# Design review: a nanobody against a GGDEF domain-containing protein

The target is a GGDEF domain-containing protein from Gammaproteobacteria.

Target sequence: LFQFLERLLAEKAGKSPVAVLMLDLDRFKPINDQHGHPAGDAVLYAIAERLSACVSQDDTVARMGGDEFPLLLPSQGDREIALKRAIQVAELILGRLARPFPLEGREFFVTASIGVALS

Starting nanobody, numbered sequentially along the chain: QVQLVESGGGLVQPGGSLRLSCAASGSIGIVLSRGWYRQAPGKQRELVAHITSGGSTNYADSVKGRFTISRDNAKNTVYLQMNSLKPEDTAVYYCNEITLTPLDDDGDFYKIKASWGQGTQVTVSS

Predicted complex (target, then binder):
């Protein structure tokens, strides 16, 4: 995880301060084990949609390793400003994920934590 | 490991009042905010109110003017005062806590996490 974040930060042109967020889903494996991979994939797709709604057009949301979602948040200010925005985005994401995922007559509840790396 | 325990739910008539409490213990890191969500039968869980560590509050439009979130930092407890209750307020109410944990000494890496209580039932019925 940190190796990916470090590589992503190193590739950013301009060397502006950035924050990288990594969404870490709690207990996602049981969804696949109990309901099959198509259900797990549908939940992951729905998560990606909700994440995209939490960021601006200058931000980047990606999917890595099946259940990992790195987000890149360029900053227009110093590290303090970058951290404040990262916290705001993370709180929004966690609030949006608190809503269940209603798929094919079922509701899936996922929780997550978010790692933050500042450049 | 943090534990969040909701209390104060129950059955109440329309127009009545209830006060929900959420006591936190074992919080790890810096508390950024605490809040209340609710989930009615057949509906998705929705934000009701939240309060930041700095004291700023935010409410869902459907509860503005009727509900008040507050906190007692000495007791690590957040409250939801619910007045003028309507049948539409019937739901399981959950509290949550958002925390920030530094992962290194240089301030380069952090973890942000939501923690949830088990919920308390509020029923508004004649």
């Amino acid at each position: 995880l940190f190796q990916f974040l470090e590589r992503l930060l190193a590739e950013k042109a301009g060397k502006s301060p950035v924050a990288v967020l990594m969404l870490d889903l709690d207990r996602f494996k049981p969804i696949n084990d109990q309901h099959g991979h198509p259900a797990g994939d549908a939940v992951l797709y729905a998560i990606a949609e909700r994440l995209s709604a939490c960021v601006s057009q200058d931000d980047t949301v990606a999917r890595m390793g099946g259940d990992e979602f790195p987000l890149l948040l360029p900053s227009q200010g110093d590290r303090e400003i970058a951290l404040k925005r990262a916290i705001q985005v993370a709180e929004l994401i966690l609030g949006r994920l608190a809503r269940p995922f209603p798929l094919e007559g079922r509701e899936f509840f996922v929780t997550a934590s978010i790692g933050v790396a500042l450049s | 490991q943090v534990q969040l325990v909701e209390s104060g739910g129950g059955l109440v008539q329309p127009g009545g009042s209830l006060r929900l409490s959420c006591a936190a213990s074992g919080s790890i890191g810096i508390v950024l905010s605490r809040g209340w969500y609710r989930q009615a039968p057949g509906k998705q869980r929705e934000l009701v109110a939240h309060i930041t560590s700095g004291g700023s509050t935010n409410y869902a439009d459907s509860v503005k003017g009727r509900f008040t979130i507050s906190r007692d930092n000495a007791k690590n407890t957040v409250y939801l005062q619910m007045n003028s209750l309507k049948p539409e307020d019937t739901a399981v109410y959950y509290c949550n806590e958002i925390t920030l944990t530094p992962l290194d000494d240089d301030g380069d890496f952090y973890k942000i996490k939501a923690s949830w209580g088990q919920g308390t039932q509020v029923t508004v019925s004649s």

Every structure and effect described here is predicted, and none comes from a binding measurement.

## The CDR3 strand and the CDR2 periphery

Introduced into the starting baseline, S33K+Y110V+K111S+I112Q produces a large predicted loss in binding. In the baseline, binder Tyr110 and Ile112 pair their backbones with a target strand while covering target Leu83, Leu118, Ile87, Ala90 and Val116. Binder Ser33 hydrogen-bonds to target Glu91, and binder Lys111 rests against target Ser113. The variant cannot be placed reliably. Lost hydrophobic cover is a plausible cause, though no mutation is isolated.

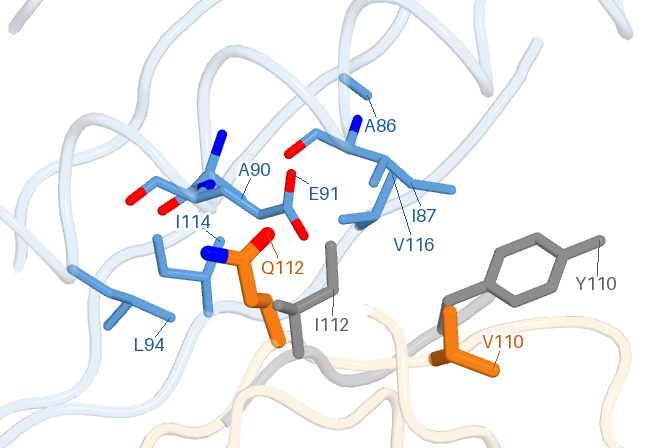
I112Q and Y110V laid onto the baseline pose, with old side chains gray, new ones orange and target residues, including Ile87, Ala90 and Val116, blue. Only one of the repeated predictions is pictured each time, with dashes for its possible hydrogen bonds; the text counts only contacts that most of the models share.

For the N58K variant, predicted binding persists essentially unchanged. Neither asparagine nor lysine at this CDR2 position makes lasting contact with the target, and the starting design remains the baseline.

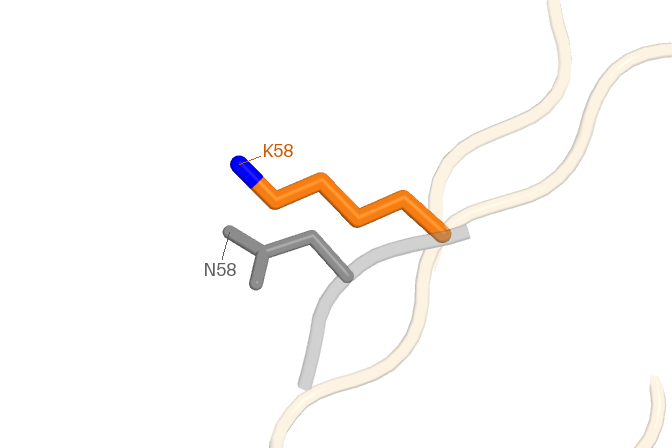
N58K, with no target residue near enough to draw.

## CDR3 around target Arg79, Ile87 and Leu94

D106S+A114V, when placed in the baseline, shifts predicted binding unfavorably and is dropped. Binder Asp106 only grazes target Arg79, whereas binder Ala114 sits against target Leu94. Branched valine may fit that spot poorly, but the variant has no dependable pose to show it.

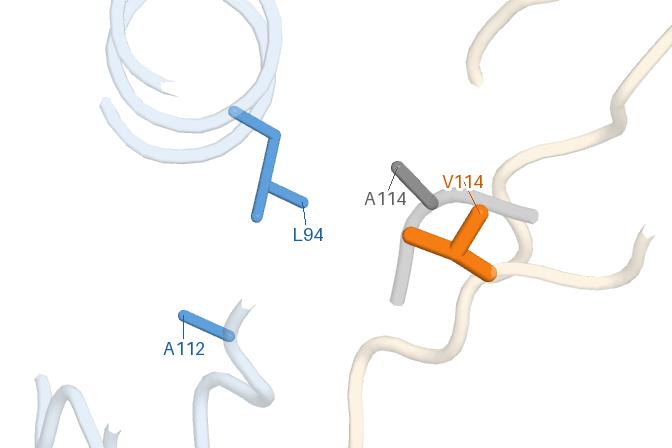
A114V beside target Leu94 and Ala112.

If you make G107R in this binder, modelled binding stays put. This CDR3 position hydrogen-bonds to target Arg79 through its backbone, which arginine does as well. The new side chain adds no contact, and glycine stays.

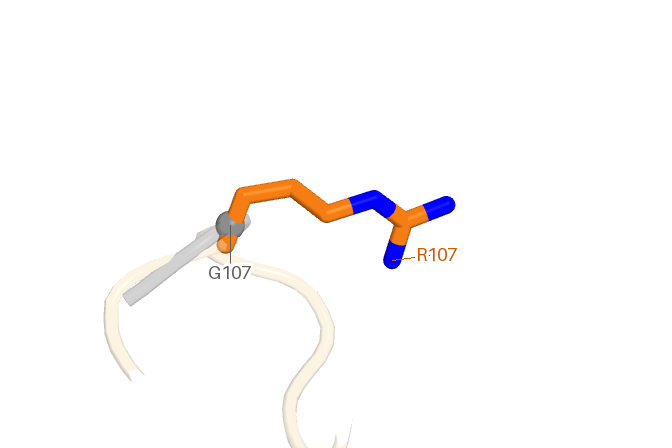
G107R, with no target residue within drawing range.

In the L100D variant, the predicted bond with the target is far weaker than in the baseline. Binder Leu100, in CDR3, lies against Ile87 on a target helix, and with aspartate no reliable pose remains. Putting a carboxylate against this nonpolar surface probably costs both hydration and hydrophobic contact, so leucine stays.

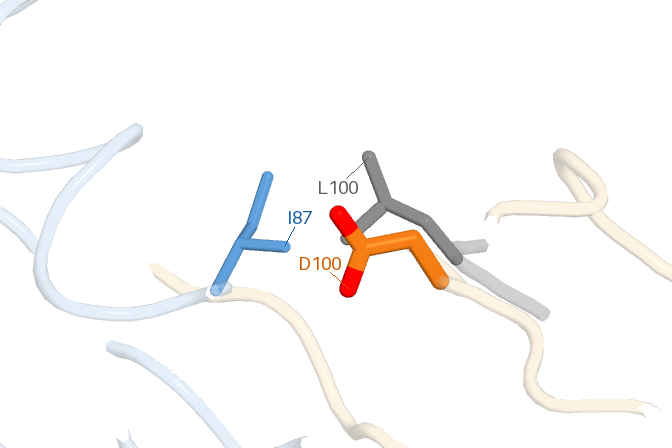
L100D laid onto the baseline pose next to target Ile87.

When D108F is applied, contact with the target is expected to strengthen. This CDR3 residue trades its salt bridge with target Arg79 for ring contact with the same residue, keeping its backbone bond to target Leu118. A backbone hydrogen bond to target Arg79 also passes from binder Gly107 to Asp106. Aromatic rings can lie favorably along arginine, which may explain the gain. The variant becomes the baseline.

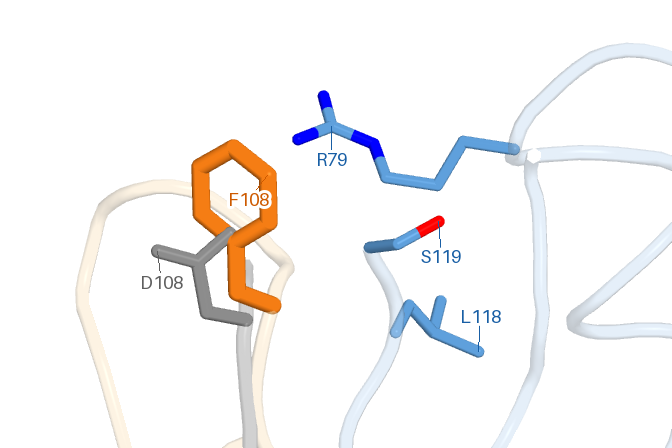
D108F with target Arg79, Leu118 and Ser119.

## CDR1 and CDR3 along the helical face

Introduced into this baseline, L32E+I98V+L103Q+I112T produces a large computed loss in binding. Beforehand, binder Leu32 meets target Ile87 and Glu91, binder Ile98 meets that same glutamate, binder Leu103 reaches target Phe2, and binder Ile112 sits between helix and strand. The variant has no trustworthy pose and is dropped. Less nonpolar surface and a new acid near target Glu91 could both contribute.

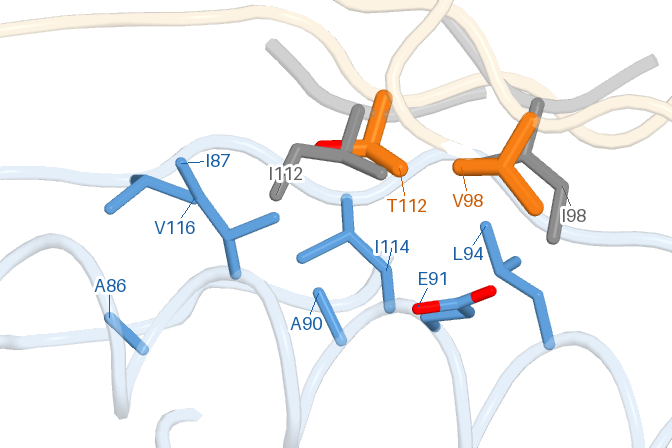
I112T and I98V among target residues including Ile87, Ala90, Glu91 and Val116.

For the S33N+L100I+D106P+Y110N variant, predicted binding deteriorates sharply. The replaced residues contact target Glu91, Ile87, Arg79 and the Leu83/Leu118 patch, respectively. Removing the binder's Tyr110 ring may uncover that patch, and proline may distort the loop, but no pose is firm enough to tell. The baseline stands.

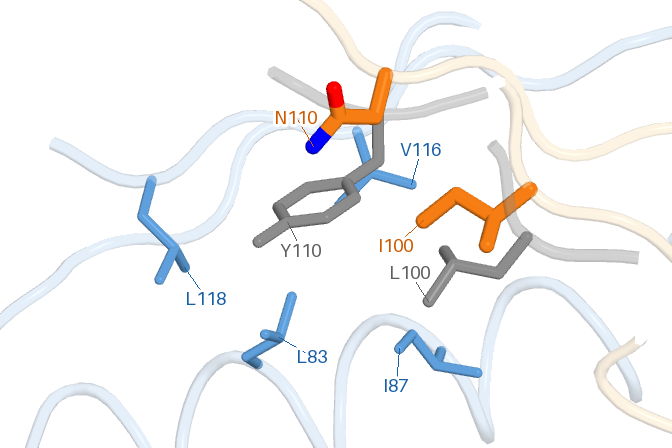
Y110N and L100I with target Leu83, Ile87, Val116 and Leu118.

I30R+L100F+D106Y+F108A, when placed in the baseline, shifts modelled binding very unfavorably and is not kept. Binder Ile30 has no lasting contact to lose. The other mutations enlarge the side chain facing target Ile87, alter a residue whose backbone bonds to target Arg79, and remove the ring lying against that arginine. With the variant's placement uncertain, the cause stays unresolved.

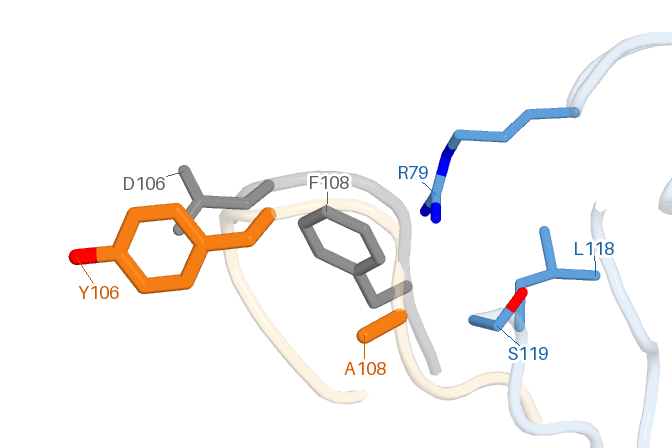
F108A and D106Y with target Arg79, Leu118 and Ser119.

## The base of CDR3 at target Glu91 and Leu94

If you make G54D+A114P, predicted binding goes up, and both mutations join the baseline. Binder position 54, in CDR2, has no persistent contact before or after. Binder Ala114 only brushes target Leu94 and Ala112 in the preceding baseline, while proline settles against that leucine. Proline's compact ring and restricted backbone make it the likelier contributor, although it is not tested alone. Contact between binder Leu103 and target Phe2 is lost.

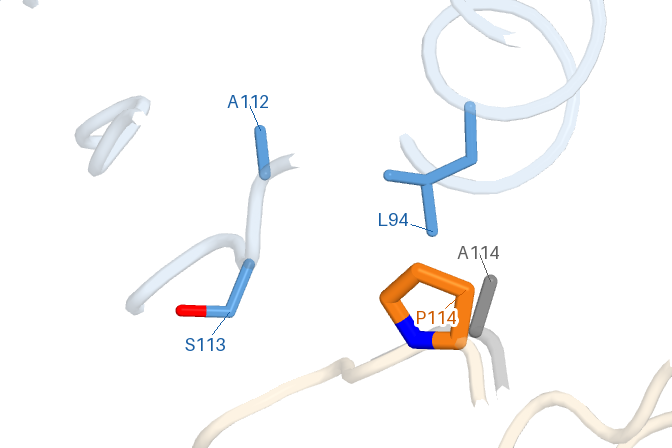
A114P beside target Leu94, Ala112 and Ser113.

In the L32M+I98M+K113L+P114V variant, the computed bond with the target is much weaker than in the baseline. The original side chains together cover target Ile87, Glu91, Leu94 and Ser113. Every replacement is hydrophobic, yet no reliable pose emerges, suggesting that shape matters here as well as nonpolar character. None is carried forward.

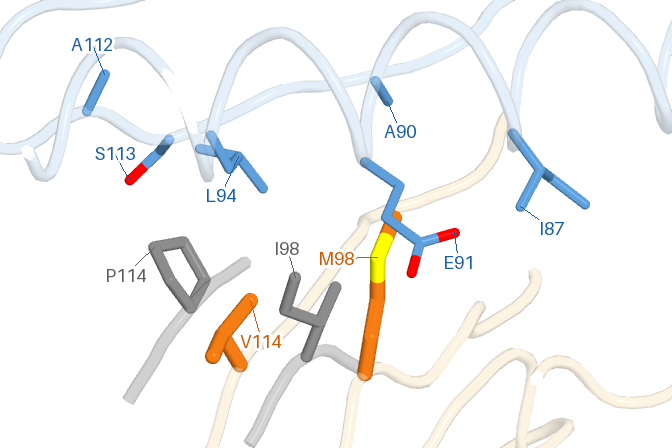
I98M and P114V near target residues including Ile87, Glu91, Leu94 and Ala112.

When I98D+P114I is applied, contact with the target is predicted to weaken greatly, so the baseline stands. Binder Ile98 lies against target Glu91 and Leu94, and aspartate replaces those contacts with a negative charge close to the glutamate. Isoleucine at binder position 114 still reaches target Leu94. Repulsion is a likely cause, though losing proline may add to it.

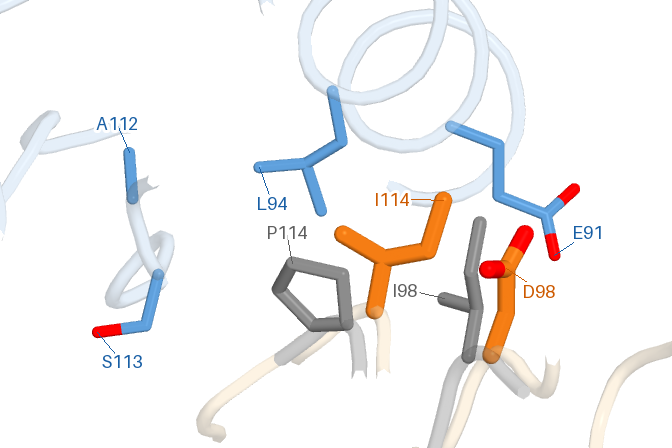
P114I and I98D with target Glu91, Leu94, Ala112 and Ser113.

## The paired strands and their flanks

Introduced into the baseline, T52S+N58K+F108D+K113R produces a predicted gain in binding, and all four mutations are carried forward. The CDR2 positions, 52 and 58, still lack lasting contacts. Binder Asp108 recovers its salt bridge with target Arg79, while binder Arg113 touches target Ser113 more lightly than lysine does. Binder Leu32 regains contact with target Glu91, and binder Gly107 its backbone bond to target Arg79. Since D108F alone is favorable in the starting design, the reversal cannot simply take the credit, and the contacts do not settle the cause.

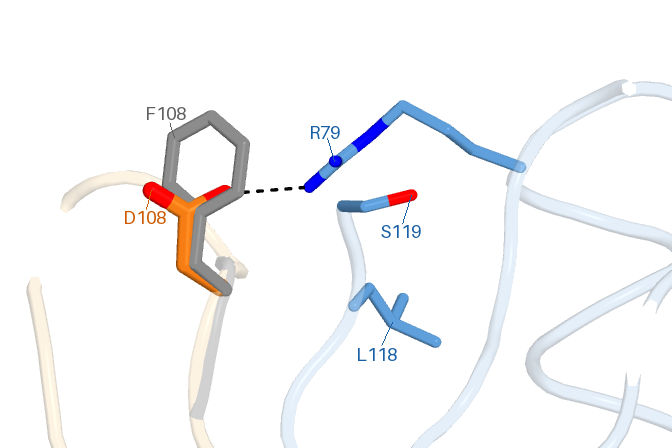
F108D with target Arg79, Leu118 and Ser119.

For the F109W variant, modelled binding deteriorates, and phenylalanine stays. Both rings at this CDR3 position rest on target Ala117, so the contacts do not explain the loss. The larger indole may be harder to accommodate.

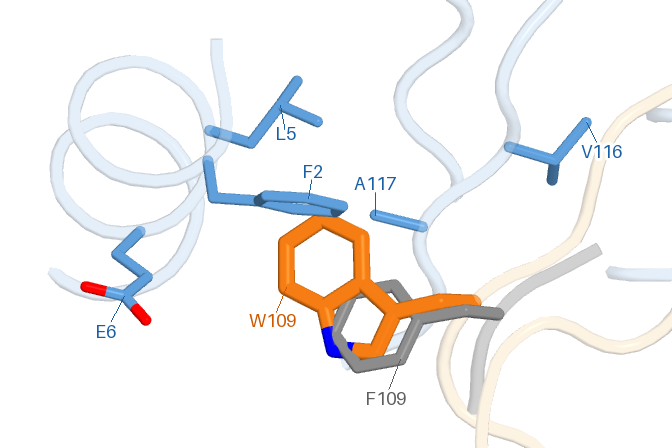
F109W with target Phe2, Leu5, Glu6, Val116 and Ala117.

I98L+D108A+K111G+P114T, when placed in the baseline, shifts predicted binding steeply downward and is dropped. Binder residue 98 moves from target Leu94 to Glu91, binder residue 108 loses its salt bridge, and binder residue 114 keeps target Leu94 but loses target Ala112. Glycine at binder position 111, a marginal contact either way, may loosen the strand. Binder Leu32 and Tyr37 also let go of target Glu91 and Ala98. New contacts, including a hydrogen bond from binder His50 to target Glu91, apparently do not compensate.

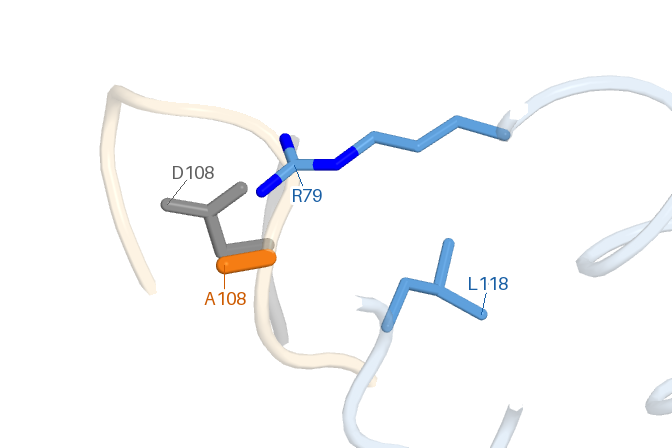
D108A with target Arg79 and Leu118.

If you make Y110W+I112V, computed binding goes down, and neither mutation is kept. The backbone pairing survives, and tryptophan meets target Leu83 as tyrosine does. Valine retains target Ala90 but no longer reaches target Ile87 or Val116, which suggests an underfilled space, though tryptophan may share the blame.

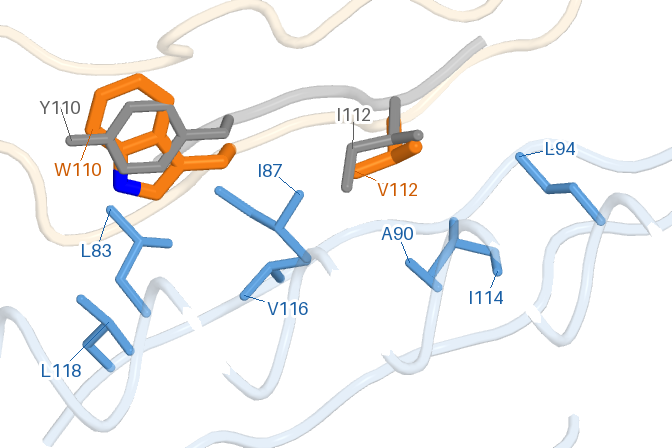
I112V and Y110W among target residues including Leu83, Ile87, Ala90 and Val116.

In the I98Y+D108G variant, the predicted bond with the target is far weaker than in the baseline. Tyrosine still contacts target Leu94, and glycine keeps the backbone bond to target Leu118 while giving up the salt bridge. Binder Ser33, Gln44 and Gly107 lose their contacts with target Glu91, Pro100 and Arg79, although binder Asp106 picks up a backbone bond to that arginine. This spread of changes suggests that the binder shifts, and the variant is set aside.

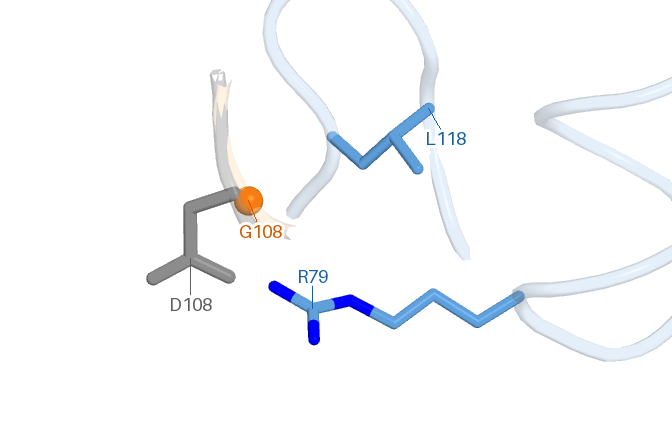
D108G with target Arg79 and Leu118.

When P114Y is applied, contact with the target is expected to weaken severely. Binder Pro114 nestles against target Leu94 and Ala112, and the tyrosine variant cannot be positioned with confidence. The site probably lacks room for so large a ring, and lost backbone rigidity may matter too. Proline stays.

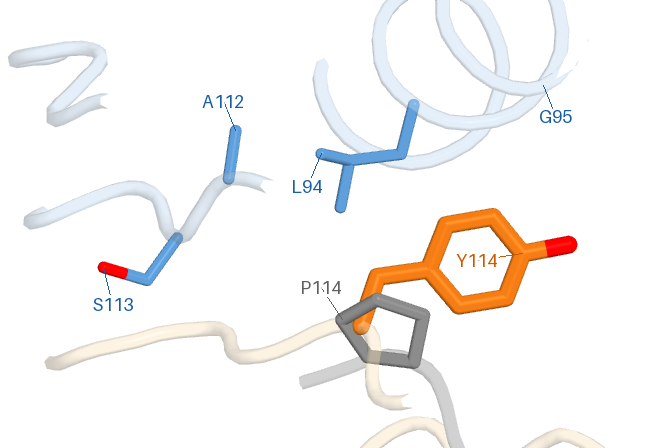
P114Y with target Leu94, Gly95, Ala112 and Ser113.

## The whole interface

The best design is the starting nanobody with T52S+G54D+N58K+K113R+A114P. Its predicted binding is far better than at the start, and its modelled interface is moderately confident.

Final sequence: QVQLVESGGGLVQPGGSLRLSCAASGSIGIVLSRGWYRQAPGKQRELVAHISSDGSTKYADSVKGRFTISRDNAKNTVYLQMNSLKPEDTAVYYCNEITLTPLDDDGDFYKIRPSWGQGTQVTVSS

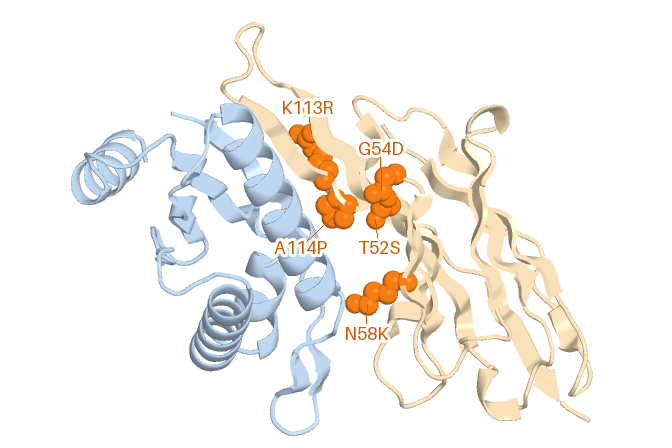
The final complex, with the target pale blue, the binder pale orange and side chains that differ from the start as orange spheres.

The predictions favor a CDR3 that pairs with the target's strand, joining the backbones of binder residues 108, 110 and 112 to target Leu118, Val116 and Ile114. Its side chains should cover the adjacent helical face: binder Tyr110 on target Leu83, binder Leu100 on target Ile87, binder Ile98 on target Leu94, and binder Ile112 among target Ile87, Ala90 and Val116. Phenylalanine is preferred to tryptophan at binder position 109, and a compact residue at 114, where the best design has proline.

Opposite target Arg79, the predictions accept aspartate or phenylalanine at binder position 108, depending on the surrounding sequence. At the rim, binder Leu32 and Ser33 meet target Glu91, while framework Tyr37, Trp116, Gln39 and Gln44 touch the target patch of Ala98, Pro100 and Phe109.

The clearest things to avoid are an acid at binder position 100 and a bulky aromatic at 114. Evidence from combined mutations also argues against acids near target Glu91, smaller or more polar residues at binder positions 110 and 112, and alanine or glycine at 108.